The target is a TrkA C-terminal domain-containing protein from Alkalibacterium, possibly a single domain of it.

Target sequence: MLQKKIHQIPKVFEGEVIEFEVSVEPDSDLDGMMARYLRLPYGSKLVKVRRHNNEFIPHQDTVFWSGDELFFTADSGFVSEVKKQLDKLN

Starting nanobody, numbered sequentially along the chain: EVQLVESGGGQVETGGSLRLSCQASGSNVSKYRMAWFRQRPGKEREFVATISPDGDSTTYGSSVKGRFTISRDNAKSTVYLQMNSLKPEDTAVYYCYADYGAYQSWGQGTQVTVSS

This is the structural model for those sequences.
Amino acid sequence: MLQKKIHQIPKVFEGEVIEFEVSVEPDSDLDGMMARYLRLPYGSKLVKVRRHNNEFIPHQDTVFWSGDELFFTADSGFVSEVKKQLDKLN
Amino acid sequence: EVQLVESGGGQVETGGSLRLSCQASGSNVSKYRMAWFRQRPGKEREFVATISPDGDSTTYGSSVKGRFTISRDNAKSTVYLQMNSLKPEDTAVYYCYADYGAYQSWGQGTQVTVSS
């Protein structure tokens, strides 16, 4: 059973996939961004959005808004870089 | 589920005004967050303005704040963008957008051209 959503990059195993979430902050660069313009590092994916307690799979024309929870997967070796890039947008 | 049709685009001189309309059909628009986006030549589509379903909350992109006003008339299923003090940099295709939970819709766009 997977017990955690976010973990710092340990000295980790190539090939493991880590799931984590980011809440879209008001007036951030993510607030009002279309999914097609979200630049993700290699080895990462946006897999779902939770909005008002409903979850859906985003597609390229989906717009993010403040209060959305964005769920990502990333290869364990790339999680720190992915989080850093998302922090710059948020 | 909801279909959006923009109108009111056209050519106008610098400093002029235009009012864009977005007519929604196929569903009751009052549930939807409505927004305007634009795509300037050679640029990515960018956020312009959004308005909450009840009309009480609005947010604007920094380049248009103070010059553009979004509003809605839920009885007419219509969303408006009043564009004042227009600049050549406002030349773009303007798109209406709506979402409600997982549902979303884009209009086909209307061209606005601001001449020097």
């Amino acid at each position: 059973m997977l017990q955690k959503k976010i973990h710092q990059i340990p000295k980790v195993f190539e090939g493991e996939v880590i799931e984590f979430e980011v809440s879209v902050e008001p007036d951030s660069d993510l607030d009002g961004m279309m999914a097609r313009y979200l630049r993700l590092p290699y080895g990462s994916k946006l897999v779902k959005v939770r909005r008002h307690n409903n979850e859906f799979i985003p597609h390229q024309d989906t717009v993010f808004w403040s209060g959305d929870e964005l769920f990502f997967t990333a290869d364990s070796g790339f999680v720190s870089e992915v989080k850093k890039q998302l922090d710059k947008l948020n | 589920e909801v279909q959006l049709v923009e109108s009111g685009g056209g050519q106008v001189e610098t400093g002029g005004s235009l009012r864009l309309s977005c007519q929604a059909s196929g569903s009751n628009v009052s549930k939807y967050r409505m927004a305007w986006f634009r795509q300037r030549p050679g640029k990515e589509r960018e956020f312009v303005a959004t308005i909450s379903p009840d009309g009480d909350s609005t947010t604007y992109g920094s380049s248009v704040k103070g010059r553009f006003t979004i509003s809605r008339d839920n009885a007419k299923s219509t969303v408006y963008l009043q564009m004042n003090s227009l600049k050549p940099e406002d030349t773009a295709v303007y798109y209406c957008y709506a979402d409600y939970g997982a549902y979303q819709s884009w209009g086909q766009g209307t061209q606005v051209t601001v001449s020097s």

All structures and outcomes here are computed predictions, and none rests on a measured affinity.

## Design 1

Q: How does A35V/G101E/A102I affect the nanobody's predicted recognition of the target?

A: Predicted recognition suffers badly compared with the starting design, our reference. Binder A35 originally rests against the target's W65, while in CDR3, A102 lies against target F56 and G101 grazes target R51 and F56. The variant has no reliable pose. All three replacements add bulk, so crowding is plausible, but none can be singled out.

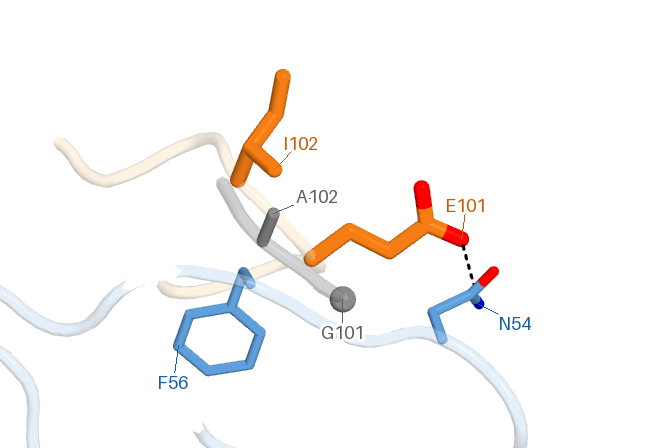
G101E and A102I near target N54 and F56, with old side chains in gray, new ones in orange and target residues in blue. In every panel, a dashed line is a polar contact in that particular model; only those that persist from model to model count as bonds in the text.

## Design 2

Q: Is modelled binding impaired by Y32W/A102P/Q104P?

A: Yes, it is impaired, and the reference stays. Binder Y32, in CDR1, has no lasting target contact, but A102 meets target F56 and Q104 hydrogen-bonds to target H59. The variant cannot be placed with confidence. Proline cannot reproduce glutamine's hydrogen bond, and two prolines so close together may force CDR3 out of shape.

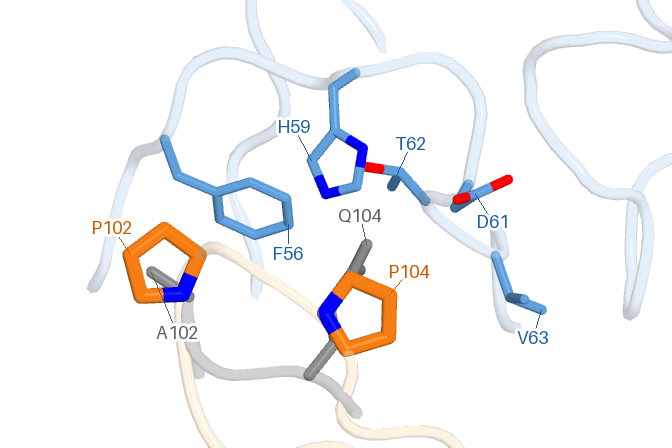
Q104P and A102P beside target F56, H59, D61, T62 and V63.

## Design 3

Q: Is the Y97W variant predicted to be a stronger binder?

A: No, it is predicted to be much weaker. Binder Y97, at the base of CDR3, lies against V63 and W65 in a target loop. Tryptophan is also aromatic, yet no dependable complex emerges. Its larger double ring, which lacks tyrosine's hydroxyl, probably fits this space poorly.

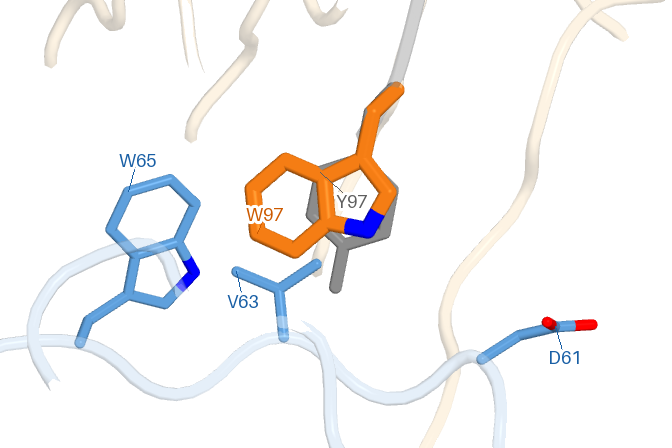
Y97W laid onto the reference pose, with target D61, V63 and W65.

## Design 4

Q: Would the D56S/G101A variant be preferred over the reference for engaging the target?

A: Yes, it is predicted to bind better, and it becomes the reference. Binder position 56, in CDR2, makes no steady contact as either aspartate or serine. Where G101 only brushed target R51 and F56, the added methyl of A101 packs against target N54. In this model, binder Y97 also hydrogen-bonds to the backbone of target V63, and binder Q104 bonds to target T62 in place of H59. Better CDR3 seating or the removal of a negative charge could be helping; the two replacements are not separated here.

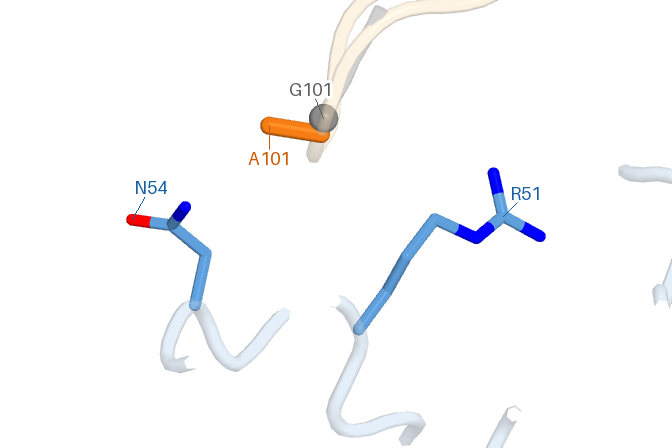
G101A beside target R51 and N54.

## Design 5

Q: Should I prioritize R33I/Y97W/D99S when choosing which binders to make?

A: No, deprioritize it; predicted binding falls sharply. In the reference, binder R33 and Y97 both press on target W65. Binder D99 hydrogen-bonds to that tryptophan and forms a salt bridge with target R51, an ionic pairing that serine cannot make. The variant finds no convincing pose, but Y97W already had that effect alone, so the cost of the other two replacements is unknown.

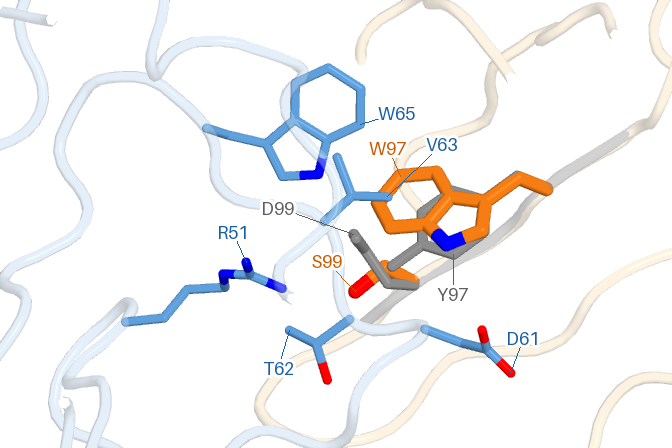
Y97W and D99S laid onto the reference pose, with target R51, D61, T62, V63 and W65.

## Design 6

Q: Say we engineered Y97V into the binder. Gain, loss, or no real change in predicted binding?

A: A predicted loss. Binder Y97 packs against target V63 and W65 and hydrogen-bonds to the V63 backbone, whereas the short valine keeps no steady contact. Three other binder contacts disappear too: A101 against target N54, the Q104 bond to target T62, and the W106 bond to the backbone of target D61. Tyrosine's reach and hydroxyl appear to help seat the surrounding residues, and hydrophobicity alone is not enough.

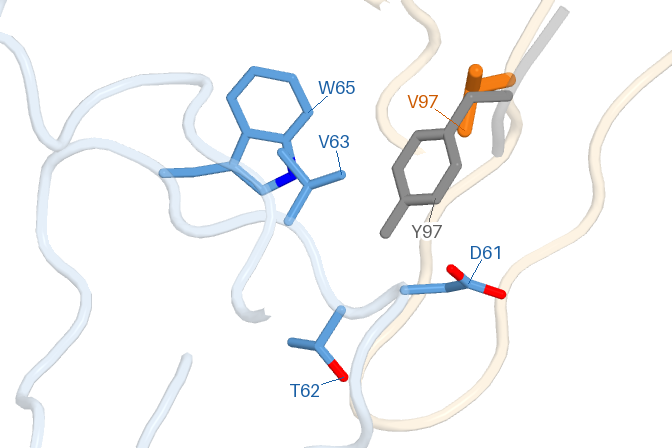
Y97V facing target D61, T62, V63 and W65.

## Design 7

Q: Could you help me understand the effect of T50R/Y97G/Q104L on modelled recognition?

A: Recognition is predicted to suffer greatly. Binder T50, in CDR2, touches target W65, Y97 holds target V63 and W65, and Q104 bonds to target T62. No trustworthy pose survives the replacements. Glycine removes the tyrosine side chain entirely, and arginine puts a long, charged group where a compact one sat. Either could explain the result, so it says little about leucine at 104.

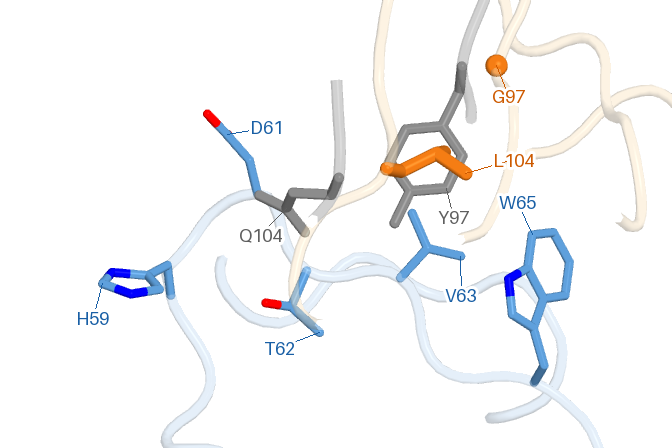
Q104L and Y97G near target H59, D61, T62, V63 and W65.

## Design 8

Q: Is binding expected to be impaired by Y97K/A102S?

A: Yes, severely, in the prediction. Binder Y97 and A102 normally present nonpolar surfaces to the target, the first to V63 and W65 and the second to F56. The variant's placement is uncertain. Lysine offers length but no flat ring, and its charge may be costly to bury beside valine. Serine's share of the loss is unresolved.

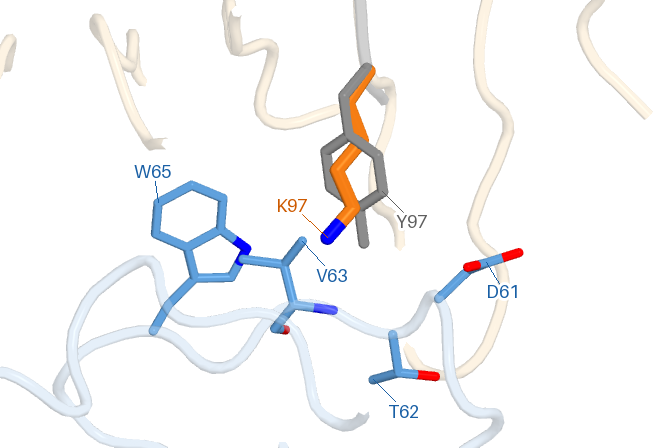
Y97K laid onto the reference pose, with target D61, T62, V63 and W65.

## Design 9

Q: Is the Y97W/A102W variant a stronger binder in the model?

A: No, it is modelled as a far weaker one. The reference contacts, binder Y97 with target V63 and W65 and binder A102 with target F56, give way to no well-defined complex. A second tryptophan might seem a good partner for F56, but it does not rescue Y97W.

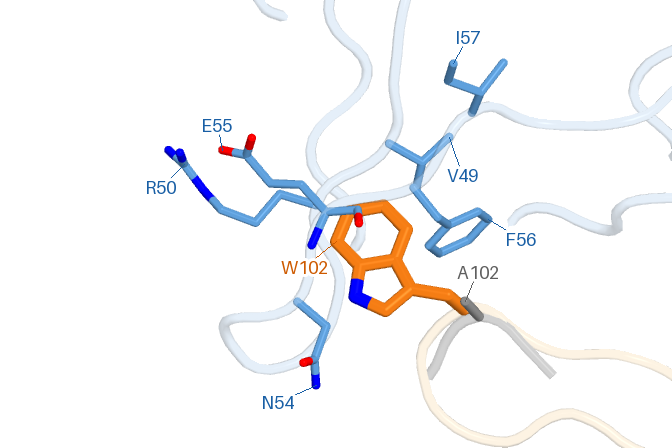
A102W laid onto the reference pose, with target V49, R50, N54, E55, F56 and I57.

## Design 10

Q: Would T50D/T59E/D99Q be preferred over the reference for engaging the target?

A: No, the reference is predicted to bind far better. There, binder T50 lies against target W65, binder T59 in CDR2 just reaches target D27, and binder D99 links target R51 and W65. The variant yields no credible pose. Each replacement has a possible cost: a charge against the W65 ring, an acid near the acidic D27, and a neutral amide unable to form the R51 salt bridge.

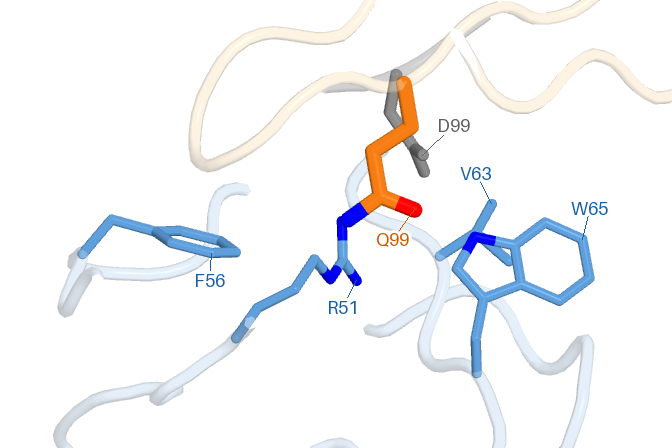
D99Q laid onto the reference pose, with target R51, F56, V63 and W65.

## Design 11

Q: Does T50L deserve priority when I choose which binders to make?

A: No; expected binding drops steeply. Binder T50 sits against target W65, and leucine might look like a natural hydrophobic partner for that ring. Yet this replacement alone leaves the binding mode undefined. The site probably depends on threonine's compact shape, its hydroxyl, or both.

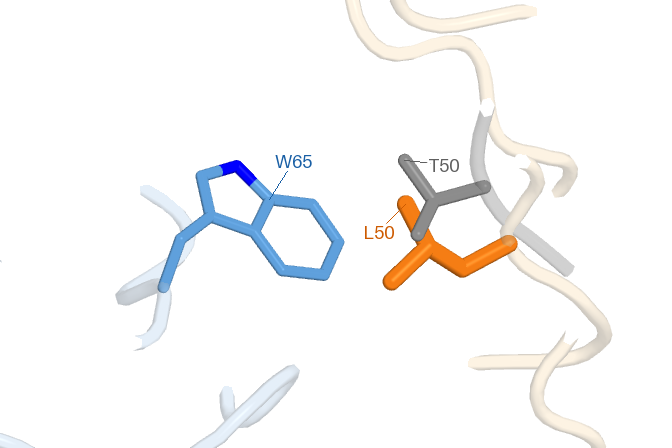
T50L next to target W65.

## Design 12

Q: Suppose we built R33G/T50V into the binder. Is the prediction a gain, a loss, or no real change?

A: A large predicted loss. Binder R33, in CDR1, and T50 both pack against target W65, and the variant has no reliable pose. Valine is nearly threonine's shape but lacks its hydroxyl, while glycine takes away all of arginine's packing surface. Either change may undo the fit around W65.

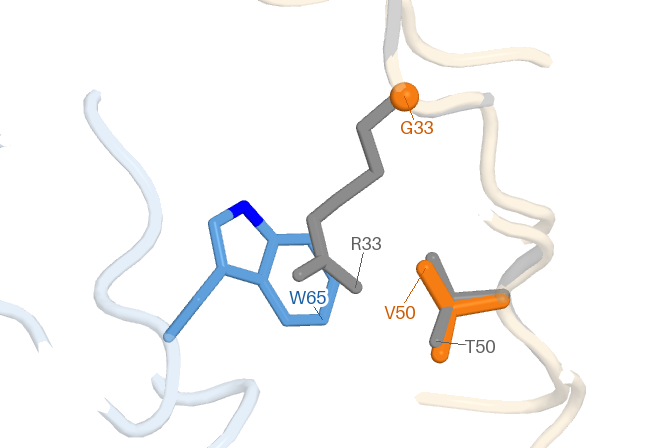
T50V and R33G laid onto the reference pose, with target W65.

## Design 13

Q: I wonder what A102L does to how well the binder is predicted to recognise the target.

A: Modelled recognition suffers greatly. Binder A102 touches F56, on a target strand, with just a methyl group. With leucine, the complex can no longer be modelled confidently. This single replacement suggests that there is little spare room, which would also fit the results for isoleucine and tryptophan here, though those came with other changes.

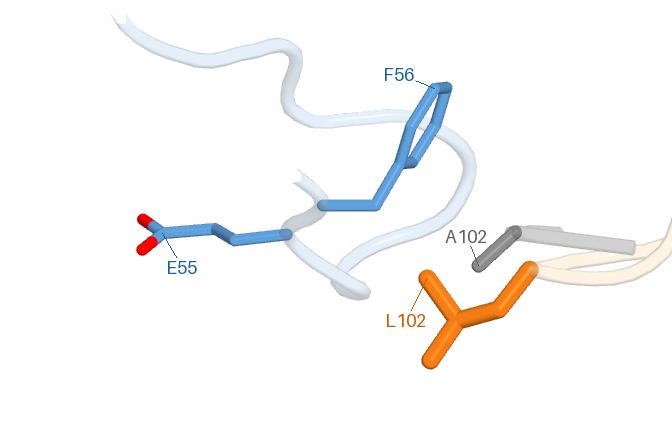
A102L beside target E55 and F56.

## Design 14

Q: Is computed binding impaired by Q104N?

A: Yes, it is predicted to be heavily impaired. Binder Q104 hydrogen-bonds to target T62. Asparagine keeps the amide but is one methylene shorter, and no dependable pose results. It may fall short of T62 while offering little nonpolar surface in compensation.

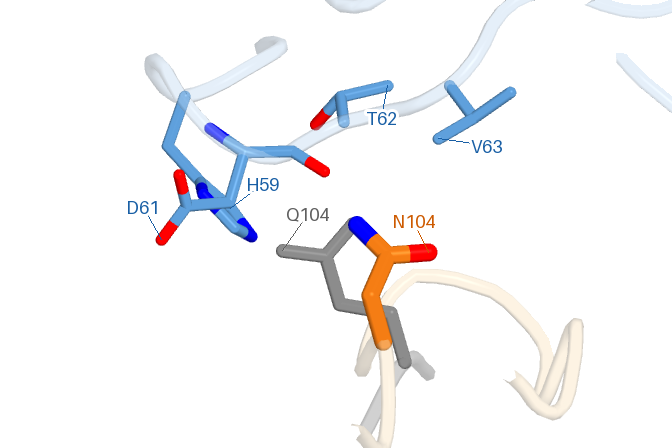
Q104N near target H59, D61, T62 and V63.

## Design 15

Q: Is the D99Y/A101W/A102Y variant expected to be a stronger binder?

A: No, it is expected to be much weaker. In the reference CDR3, D99 engages target R51 and W65, A101 meets target N54, and A102 meets target F56. With three large rings in their place, the binder has no convincing position on the target. Crowding and the loss of the salt bridge are both plausible causes.

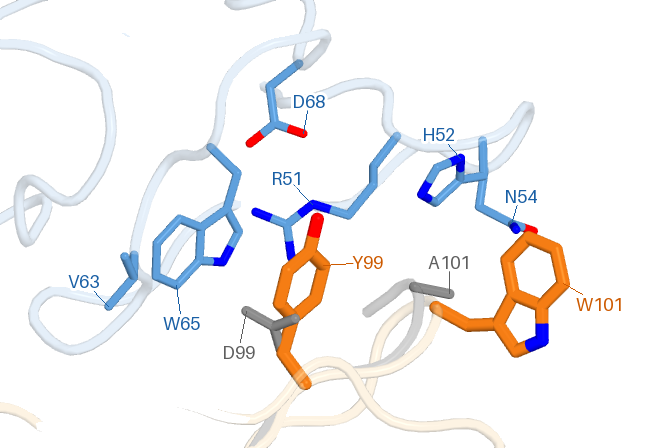
A101W and D99Y laid onto the reference pose, with target R51, H52, N54, V63, W65 and D68.

## Design 16

Q: Would the Q104I variant be preferred over the reference for engaging the target?

A: Yes, it is predicted to bind far better, and it becomes the reference. Binder position 104 trades glutamine's hydrogen bond to target T62 for isoleucine's packing against target H59, D61 and T62. The binder's framework residue R45 also gains packing against Y37, in a target helix.

Although the three target residues beside I104 are polar, they have carbon surfaces that a branched nonpolar side chain can cover. That fit seems to be worth more than the hydrogen bond. Isoleucine's preference for an extended backbone may also steady the end of CDR3, a benefit that asparagine and proline would be unlikely to give.

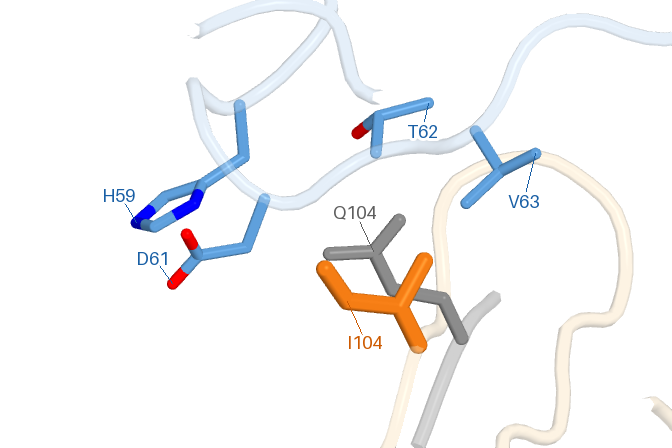
Q104I beside target H59, D61, T62 and V63.

## Design 17

Q: Should T59S/Y97D/A101Y be a priority among the binders I make?

A: No, set it aside; predicted binding falls a long way. In the current reference, binder T59 has no regular contact and A101 only skims target R51 and F56, but Y97 still grips target V63 and W65. The variant cannot be positioned reliably. Y97D is the likeliest cause, since a short, charged aspartate cannot supply the ring's packing, though the other replacements may contribute.

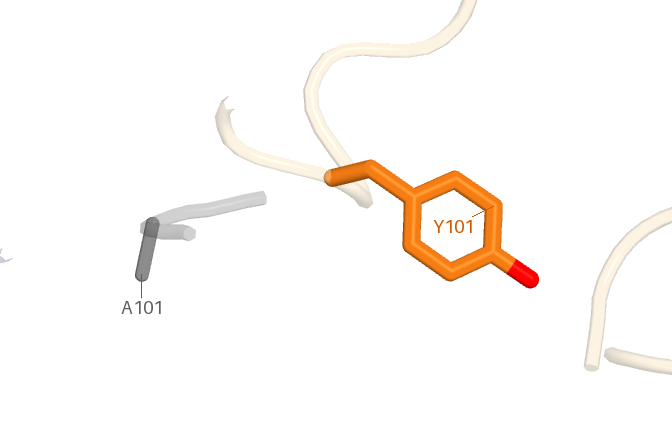
A101Y laid onto the reference pose, with no target residue close enough to be drawn.

## Design 18

Q: Say we introduced A101G. Gain, loss, or no real change in modelled binding?

A: No real change is predicted, so the reference keeps A101. Alanine and glycine at this binder position both make only glancing contact with target R51 and F56. Binder I104 loses its packing against target H59 at no evident cost. The methyl at 101 therefore seems dispensable in this background, which cautions against crediting it with the gain in Design 4.

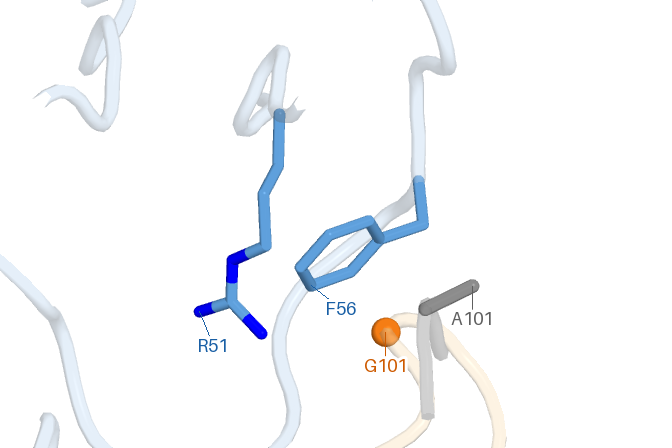
A101G near target R51 and F56.

## Design 19

Q: Could you explain how N28S/V29I/A101G affects predicted recognition of the target?

A: Recognition is predicted to improve, and all three replacements are carried forward. Binder positions 28 and 29, in CDR1, have no steady target contact before or after. G101 again just brushes target R51 and F56, and binder I104 again loses its contact with target H59. Since A101G alone made no real difference, the gain probably involves one or both CDR1 replacements. The contacts do not explain it, although an effect on the loop's shape is possible.

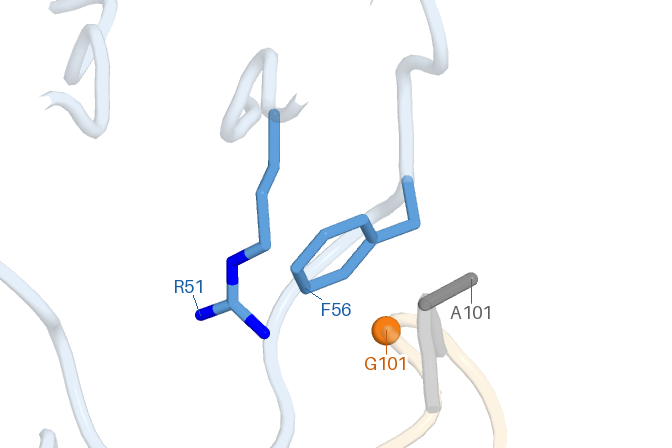
A101G beside target R51 and F56.

## What this target wants

The best design overall is Design 19, which differs from the start by N28S/V29I/D56S/Q104I, with position 101 back at glycine. It is predicted to bind far better than the starting nanobody, through a confidently modelled interface.

Final sequence: EVQLVESGGGQVETGGSLRLSCQASGSSISKYRMAWFRQRPGKEREFVATISPDGSSTTYGSSVKGRFTISRDNAKSTVYLQMNSLKPEDTAVYYCYADYGAYISWGQGTQVTVSS

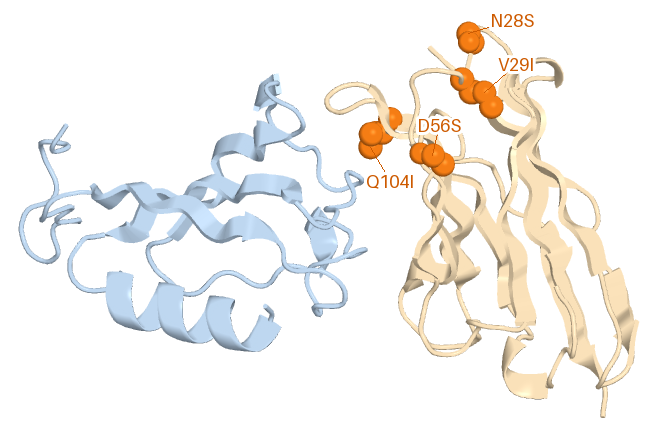
The whole final complex, with the target in pale blue, the binder in pale orange and the side chains that differ from the start as orange spheres.

The predictions favor a close fit around target W65, supplied by binder R33, A35, F37, F47, T50 and Y97. They favor tyrosine at 97, where it combines ring packing with a hydrogen bond to the backbone of target V63, and threonine at 50. Binder D99 adds a hydrogen bond to W65 and a salt bridge to target R51. Keeping that acid looks prudent, although it is never replaced alone.

Further along CDR3, the predictions favor glycine or alanine at 101, a small alanine at 102 against target F56, and isoleucine at 104 against target D61 and T62, the clearest single gain. Binder S28, I29 and S56 accompany predicted improvements without steadily touching the target.

The binder's framework carries the rest of the modelled interface, though these residues are never varied. F37 and F47 also cover target G32, E44 and R45 lie against target Y37, and R45 and W106 meet target M34. W106 additionally packs against target V63 and bonds to the backbone of target D61.

The predictions disfavor Y97W, Y97V, T50L, A102L and Q104N individually, and more tentatively, prolines or clusters of large rings in CDR3. They reward nonpolar packing at 104, while at 50, 97 and 102 they favor the side chains already there.